Nanobody variants against toxin RelG

The target is toxin RelG: MGLEHYKVKSLKSVVERDLPNLPKTIRLRIQKAIKERLTIDPINFGEPLHHNLRRLRVGEYRIIYRVNQLEQIVTITEIGHRCDIYKK

Our starting nanobody, numbered sequentially rather than by an antibody scheme, is: QVQLQESGGGLVQAGGSLRLSCAASGNINSNMWMGWYRQAPGKEREFVAGIYGDDTSYADSVKGRFTISRDNAKNTVYLQMNSLKPEDTAVYYCAAFNFDDLEFYWGQGTQVTVSS

Predicted starting complex, target first:
Amino acid sequence: MGLEHYKVKSLKSVVERDLPNLPKTIRLRIQKAIKERLTIDPINFGEPLHHNLRRLRVGEYRIIYRVNQLEQIVTITEIGHRCDIYKK
Amino acid sequence: QVQLQESGGGLVQAGGSLRLSCAASGNINSNMWMGWYRQAPGKEREFVAGIYGDDTSYADSVKGRFTISRDNAKNTVYLQMNSLKPEDTAVYYCAAFNFDDLEFYWGQGTQVTVSS
């Protein structure tokens, strides 16, 4: 068998607002980053923040997420430009 | 690849109703979010309604008037629009997000025009 992959979930706001508001080329790069980094090794590819949040940098954009290692789930909580992404 | 085809748009008087349909075809699965957006001339595209499994959400401007539903056997999502107002006039776009390929898909849009 191959390596175990994380299942990806997200908050509603990510799917409803963050992803559709990205320029298409940026959205494709974000998709690739999630598939190639977060589903494979979300701990080592991203940086810790606080309260179990982590950050992955994709050019000028950031993916904020949390990891449930026991369930093998990555939950994306926000995607945005580095200038717009706030600690909520 | 997923293809989305909207239908059901048209001209309607204020207070009237329309039902939009969005049929999905291609490489689809049960792990898809689907939703509706709209864009009026000169304005930004805005979220209208979304559905994932049994979970639905609505923009505040349409709550109580619009209902999103899905027929999984037909891979079709519906937007029932009641009590239409002139400000609901827009091109309505179907959208889908497949959690397995992490790609956003858009339909071509269908025009809804609400006259006073």

Every structure and outcome here is a computed prediction, untested by experiment.

Variant 1. Given F104S, the model expects greatly diminished binding. In the starting design, our incumbent, Phe104 of the binder's CDR3 loop lies against Val15, Leu19, Pro20 and Arg27 on the target's helices. Serine is probably too small and polar to cover this largely hydrophobic patch, and the variant finds no reliable pose. Phe104 stays.

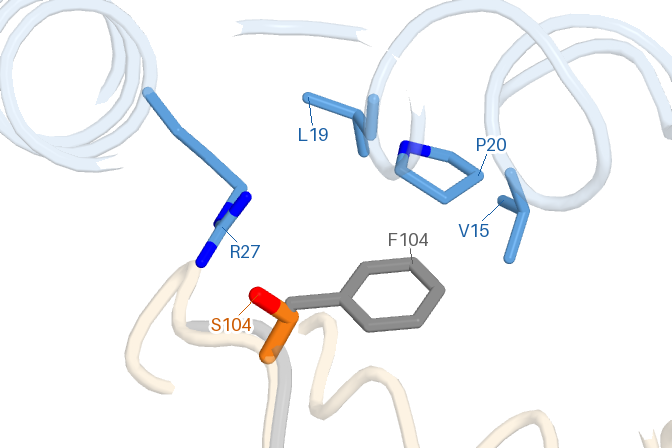
F104S is overlaid on the incumbent's pose, with the old side chain gray, the new one orange, and target Val15, Leu19, Pro20 and Arg27 blue. Here and below, any dashes link polar atoms that lie close in one sampled model; the text goes by what most predictions agree on, which may be fewer bonds.

Variant 2. With F99Y+D100Q+D101G+L102T, all in CDR3, the predicted interaction suffers badly. In the incumbent, Phe99 touches target Lys9 and Val15, Leu102 touches Val8, Ile34 and Lys35, and Asp101's backbone hydrogen-bonds to Gln31 and Lys35. Asp100 has no lasting contact. The variant cannot be placed with confidence, and we drop it without knowing which mutation is responsible.

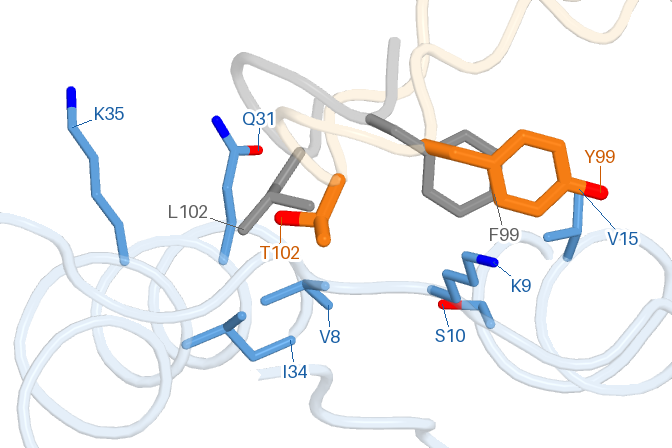
F99Y and L102T appear with target Val8, Lys9, Val15, Ile34 and Lys35.

Variant 3. After F99L, the binder is predicted to bind far more loosely. Leucine is still hydrophobic, yet no convincing complex emerges, which suggests that the surface at target Lys9 and Val15 prefers a broad aromatic ring. The incumbent stands.

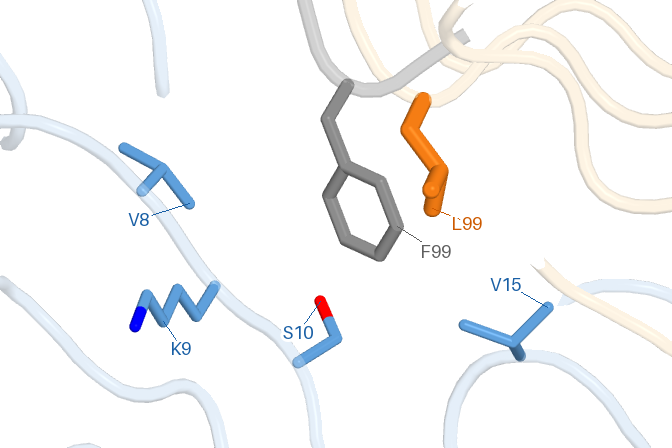
F99L is shown beside target Val8, Lys9, Ser10 and Val15.

Variant 4. L102D comes out far looser than the incumbent in the prediction. It puts a carboxylate where leucine meets target Val8, Ile34 and Lys35, and the pose becomes uncertain. Burying a charge among hydrophobic groups plausibly costs more than the nearby lysine can repay. We keep Leu102.

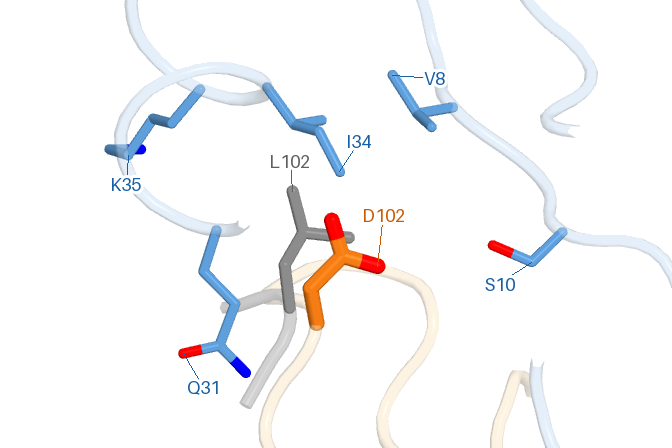
L102D is shown with target Val8, Ser10, Gln31, Ile34 and Lys35.

Variant 5. Given D101G, the model expects diminished binding. Binder Asp101 bonds to target Gln31 and Lys35 through its backbone, which glycine retains, so the contacts alone do not explain why the variant lacks a dependable pose. Perhaps glycine makes this part of the loop too flexible. Asp101 stays.

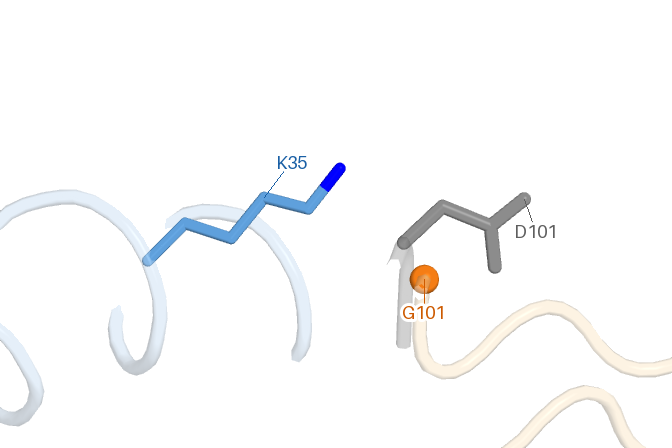
D101G appears next to target Lys35.

Variant 6. The modelled interaction between RelG and the S57V variant suffers greatly. Ser57, in the binder's CDR2, hydrogen-bonds to target Glu16. Valine has no hydroxyl to offer that carboxylate, which may be why no trustworthy pose is found. We retain serine.

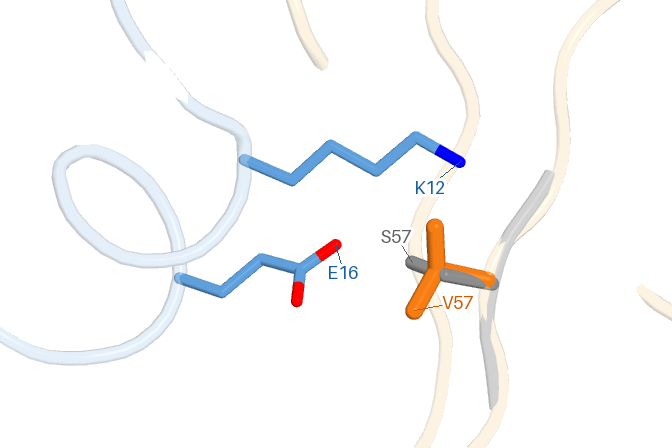
S57V is overlaid on the incumbent's pose, near target Lys12 and Glu16.

Variant 7. After F104I, the binder is expected to bind much more loosely. Its placement is uncertain, as it is with serine here. Hydrophobicity alone seems insufficient: branched isoleucine probably cannot span target Val15, Leu19, Pro20 and Arg27 as the ring does. Phe104 remains.

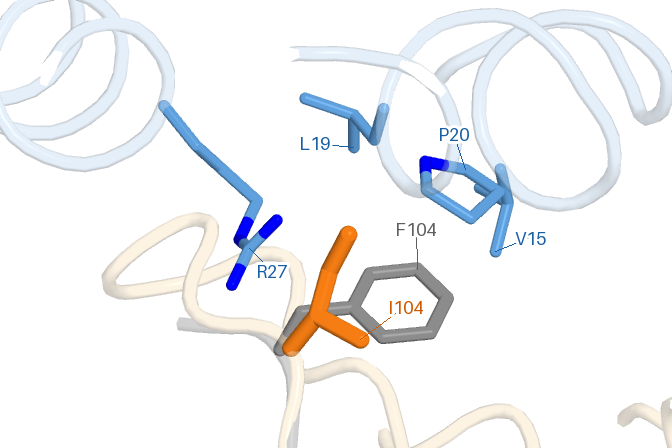
F104I is overlaid on the incumbent's pose, with target Val15, Leu19, Pro20 and Arg27.

Variant 8. T56D+F99Y+L102Y+F104I is predicted to be about on par with the incumbent, which stays. In CDR2, Asp56 only grazes target Lys12, as threonine does. Binder Tyr99 keeps target Val15 but loses Lys9, and Ile104 merely brushes Pro20, Arg27 and Gln31. Binder Tyr102 keeps target Ile34, trades Val8 and Lys35 for Leu19 and Ile76, and hydrogen-bonds to Ser10 and, through its backbone, Gln31. The other mutations apparently offset F104I, though we cannot credit any single one.

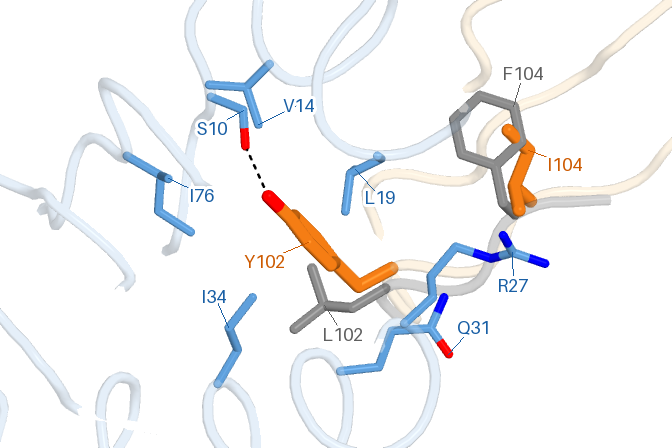
L102Y and F104I appear with target Ser10, Leu19, Arg27, Gln31, Ile34 and Ile76.

Variant 9. Given L102H, the model expects essentially unaltered binding. Histidine preserves leucine's packing against target Val8 and Ile34, while target Lys35 loses both that packing and its bond to binder Asp101's backbone. A somewhat polar ring thus seems tolerable here, but the mutation is not carried forward.

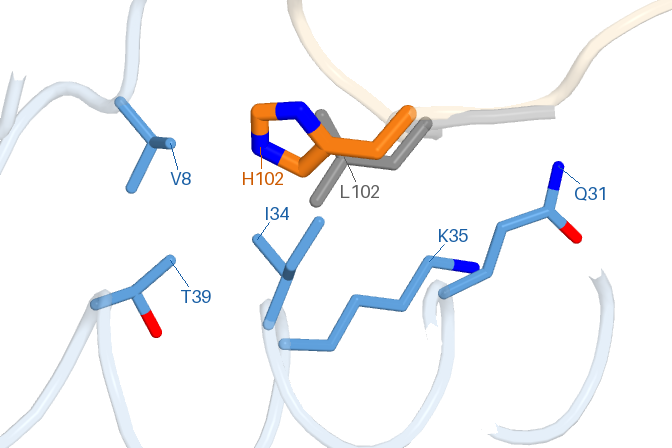
L102H is shown among target Val8, Gln31, Ile34, Lys35 and Thr39.

Variant 10. With D55K+S57D+F99L+D101G, the predicted interaction suffers severely, and no credible pose remains. In CDR2, the salt bridge from Asp55 to target Lys12 and the hydrogen bond from Ser57 to target Glu16 would both become pairings of like charges. Repulsion is plausible, but F99L and D101G each hurt alone, so we cannot apportion the loss. The incumbent holds.

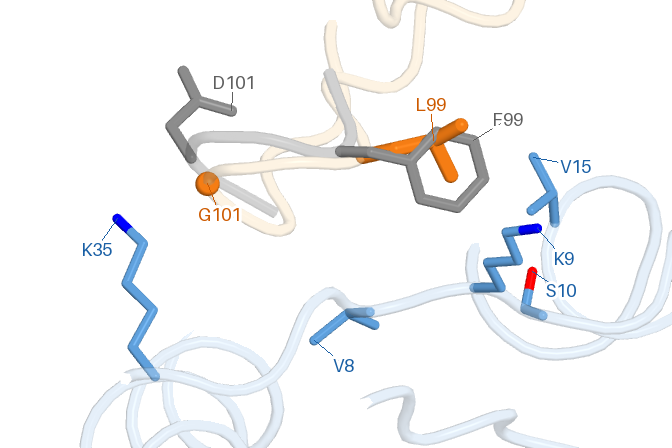
F99L and D101G are overlaid on the incumbent's pose, with target Val8, Lys9, Ser10, Val15 and Lys35.

Variant 11. After F99Y alone, the binder is predicted to bind far more tightly. The ring still rests on target Lys9 and Val15, and the residue now also reaches Val8 and hydrogen-bonds to Ser10 on the target's strand. Binder framework residue Tyr37 gains a bond to Val15's backbone too. Tyrosine probably suits this spot by adding a polar tip while preserving aromatic packing. This variant becomes the incumbent.

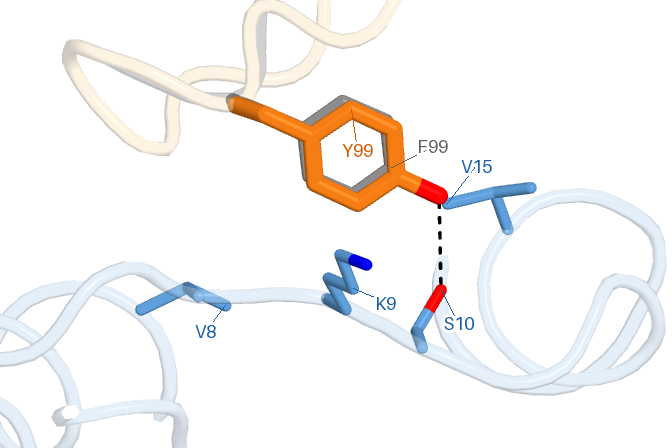
F99Y is shown beside target Val8, Lys9, Ser10 and Val15.

Variant 12. N98D comes out roughly level with the new incumbent in predicted binding. Neither asparagine nor aspartate at this CDR3 position makes a persistent target contact, which fits the lack of effect. We keep Asn98.

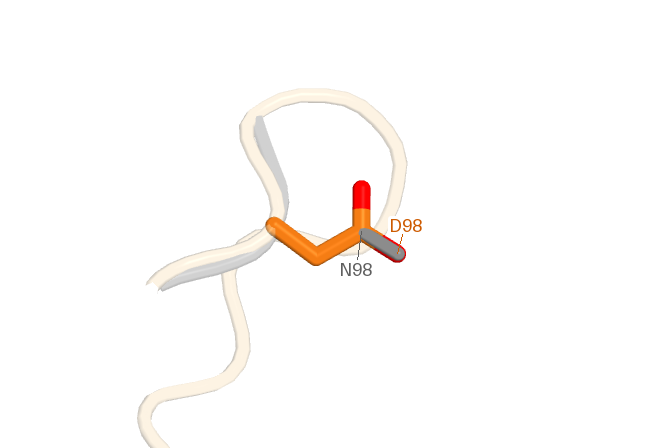
N98D is shown with no target residue near enough to draw.

Variant 13. Given S57Q, the model expects sharply diminished binding. Glutamine can form hydrogen bonds, yet the variant has no reliable pose. Taken with valine, this suggests that the partner for target Glu16 needs to be small as well as polar. Ser57 stays.

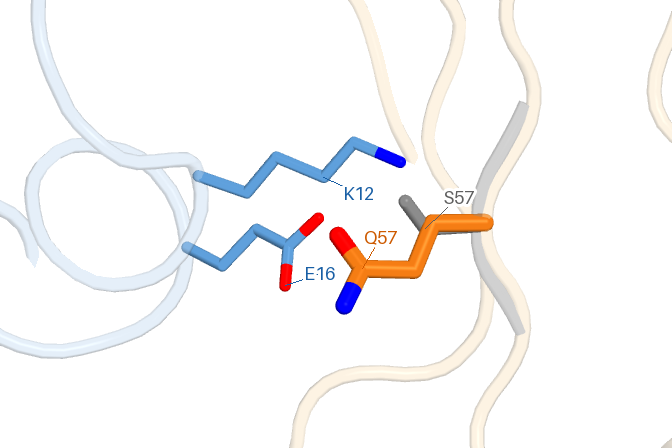
S57Q is overlaid on the incumbent's pose, near target Lys12 and Glu16.

Variant 14. The computed interaction between RelG and the D100E variant suffers heavily. Binder Asp100 has no stable target contact, and glutamate keeps its charge, so the contacts do not explain why the pose becomes uncertain. An effect on CDR3's shape is one possibility. We retain Asp100.

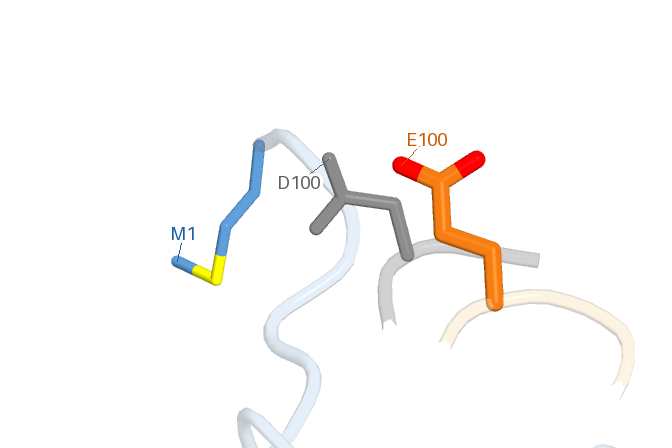
D100E appears with target Met1.

Variant 15. After E103G, the binder is predicted to bind much more tightly. Glu103, in CDR3, has a hydrogen bond to target Gln31 and a salt bridge to Lys35, whereas glycine only skims Gln31. Binder Tyr99 also loses its packing on target Val15. These losses do not explain a gain; perhaps glycine lets the loop settle with less strain. The incumbent now carries F99Y+E103G.

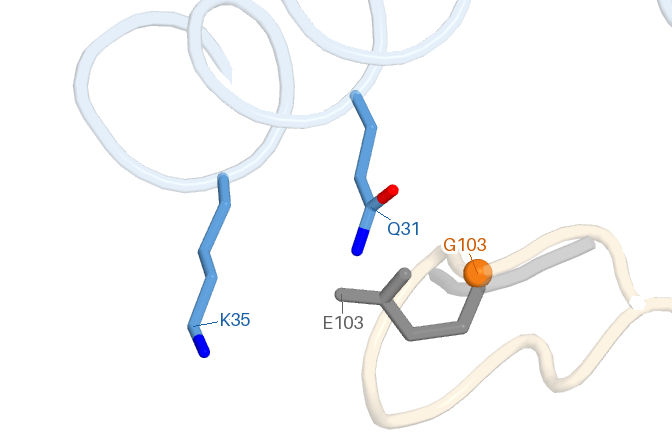
E103G is shown with target Gln31 and Lys35.

Variant 16. N29S+M32I+L102F+F104Y is predicted to bind more tightly than the incumbent. Binder positions 29 and 32, in CDR1, make no sustained contact before or after. Phe102 keeps leucine's contacts with target Val8, Ile34 and Lys35 and adds Thr39. Tyr104 keeps target Leu19, Pro20 and Arg27, and adds packing on Val15 and a hydrogen bond to its backbone. Meanwhile, binder Tyr37 loses its bond to that backbone, and Tyr99 loses target Val8. The two new rings are plausible contributors, but neither is tested alone. All four mutations go forward.

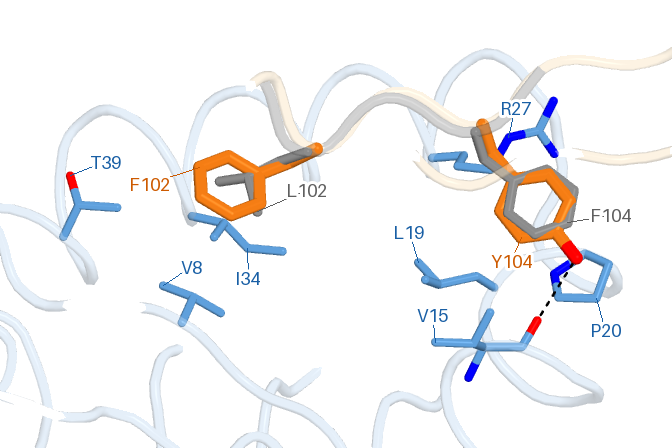
L102F and F104Y appear with target Val8, Val15, Leu19, Pro20, Arg27, Ile34 and Thr39.

Variant 17. Given Y104R, the model expects greatly diminished binding. The mutation removes the ring covering target Val15, Leu19 and Pro20 and would bring a positive charge near target Arg27. Either could account for the lack of a convincing pose. Tyr104 stays.

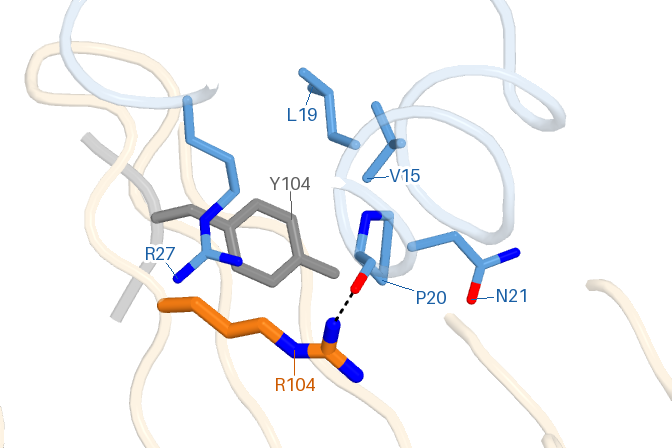
Y104R is shown with target Val15, Leu19, Pro20, Asn21 and Arg27.

Variant 18. G103D comes out far looser than the incumbent in the prediction. Where glycine just grazes target Gln31, aspartate lies against Lys24 and forms salt bridges with Lys24 and Arg27. Elsewhere, binder Thr56 gains a backbone bond to target Lys12, Phe102 exchanges target Val8 for Leu19, and Tyr99 regains target Val15 but loses Lys9 and the Ser10 bond. The new salt bridges may draw CDR3 away from the target's strand. We keep Gly103.

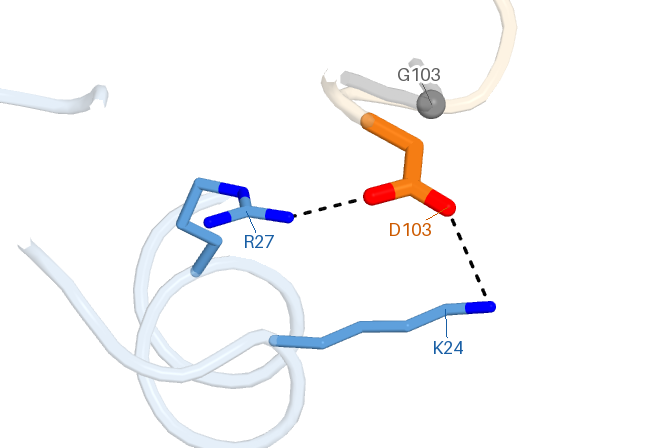
G103D is shown with the incumbent overlaid on the variant's pose, beside target Lys24 and Arg27.

The best design overall is variant 16, which carries N29S+M32I+F99Y+L102F+E103G+F104Y and is predicted to bind far better than the start, with a confidently modelled interface: QVQLQESGGGLVQAGGSLRLSCAASGNISSNIWMGWYRQAPGKEREFVAGIYGDDTSYADSVKGRFTISRDNAKNTVYLQMNSLKPEDTAVYYCAAFNYDDFGYYWGQGTQVTVSS

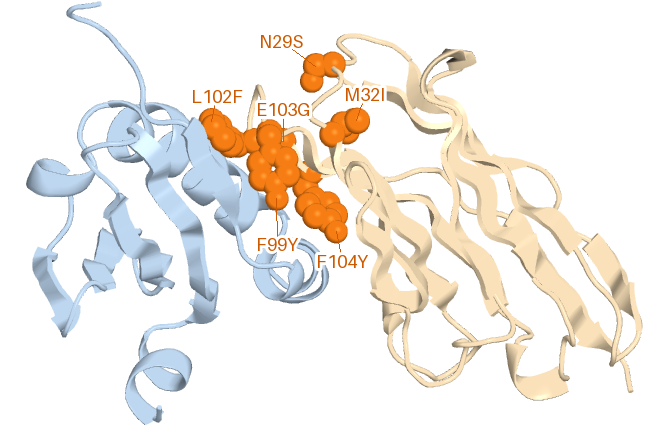
The whole final complex has the target in pale blue and the binder in pale orange, with side chains that differ from the start as orange spheres.

So what does RelG want from a binder? The predictions favor an aromatic CDR3: Tyr99 against target Lys9 and bonded to Ser10, Phe102 against Val8, Ile34, Lys35 and Thr39, and Tyr104 across Val15, Leu19, Pro20 and Arg27. They favor glycine over an acidic residue at binder position 103, and keeping Asp100 and Asp101, the latter bonding through its backbone to target Gln31. Of the gains, only Tyr99 and Gly103 are isolated by single mutations.

In CDR2, the predictions favor small, polar Ser57 facing target Glu16, and the model retains Asp55's salt bridge to target Lys12. Binder Trp33, Tyr37, Arg45, Phe47, Phe97 and Trp106 complete the interface around target Val15, Glu16, Leu19 and Pro20, though no variant tests them. On the binder, the predictions argue against leucine at 99, aspartate at 102, anything bulkier than serine at 57, and giving up the ring at 104 without compensation elsewhere.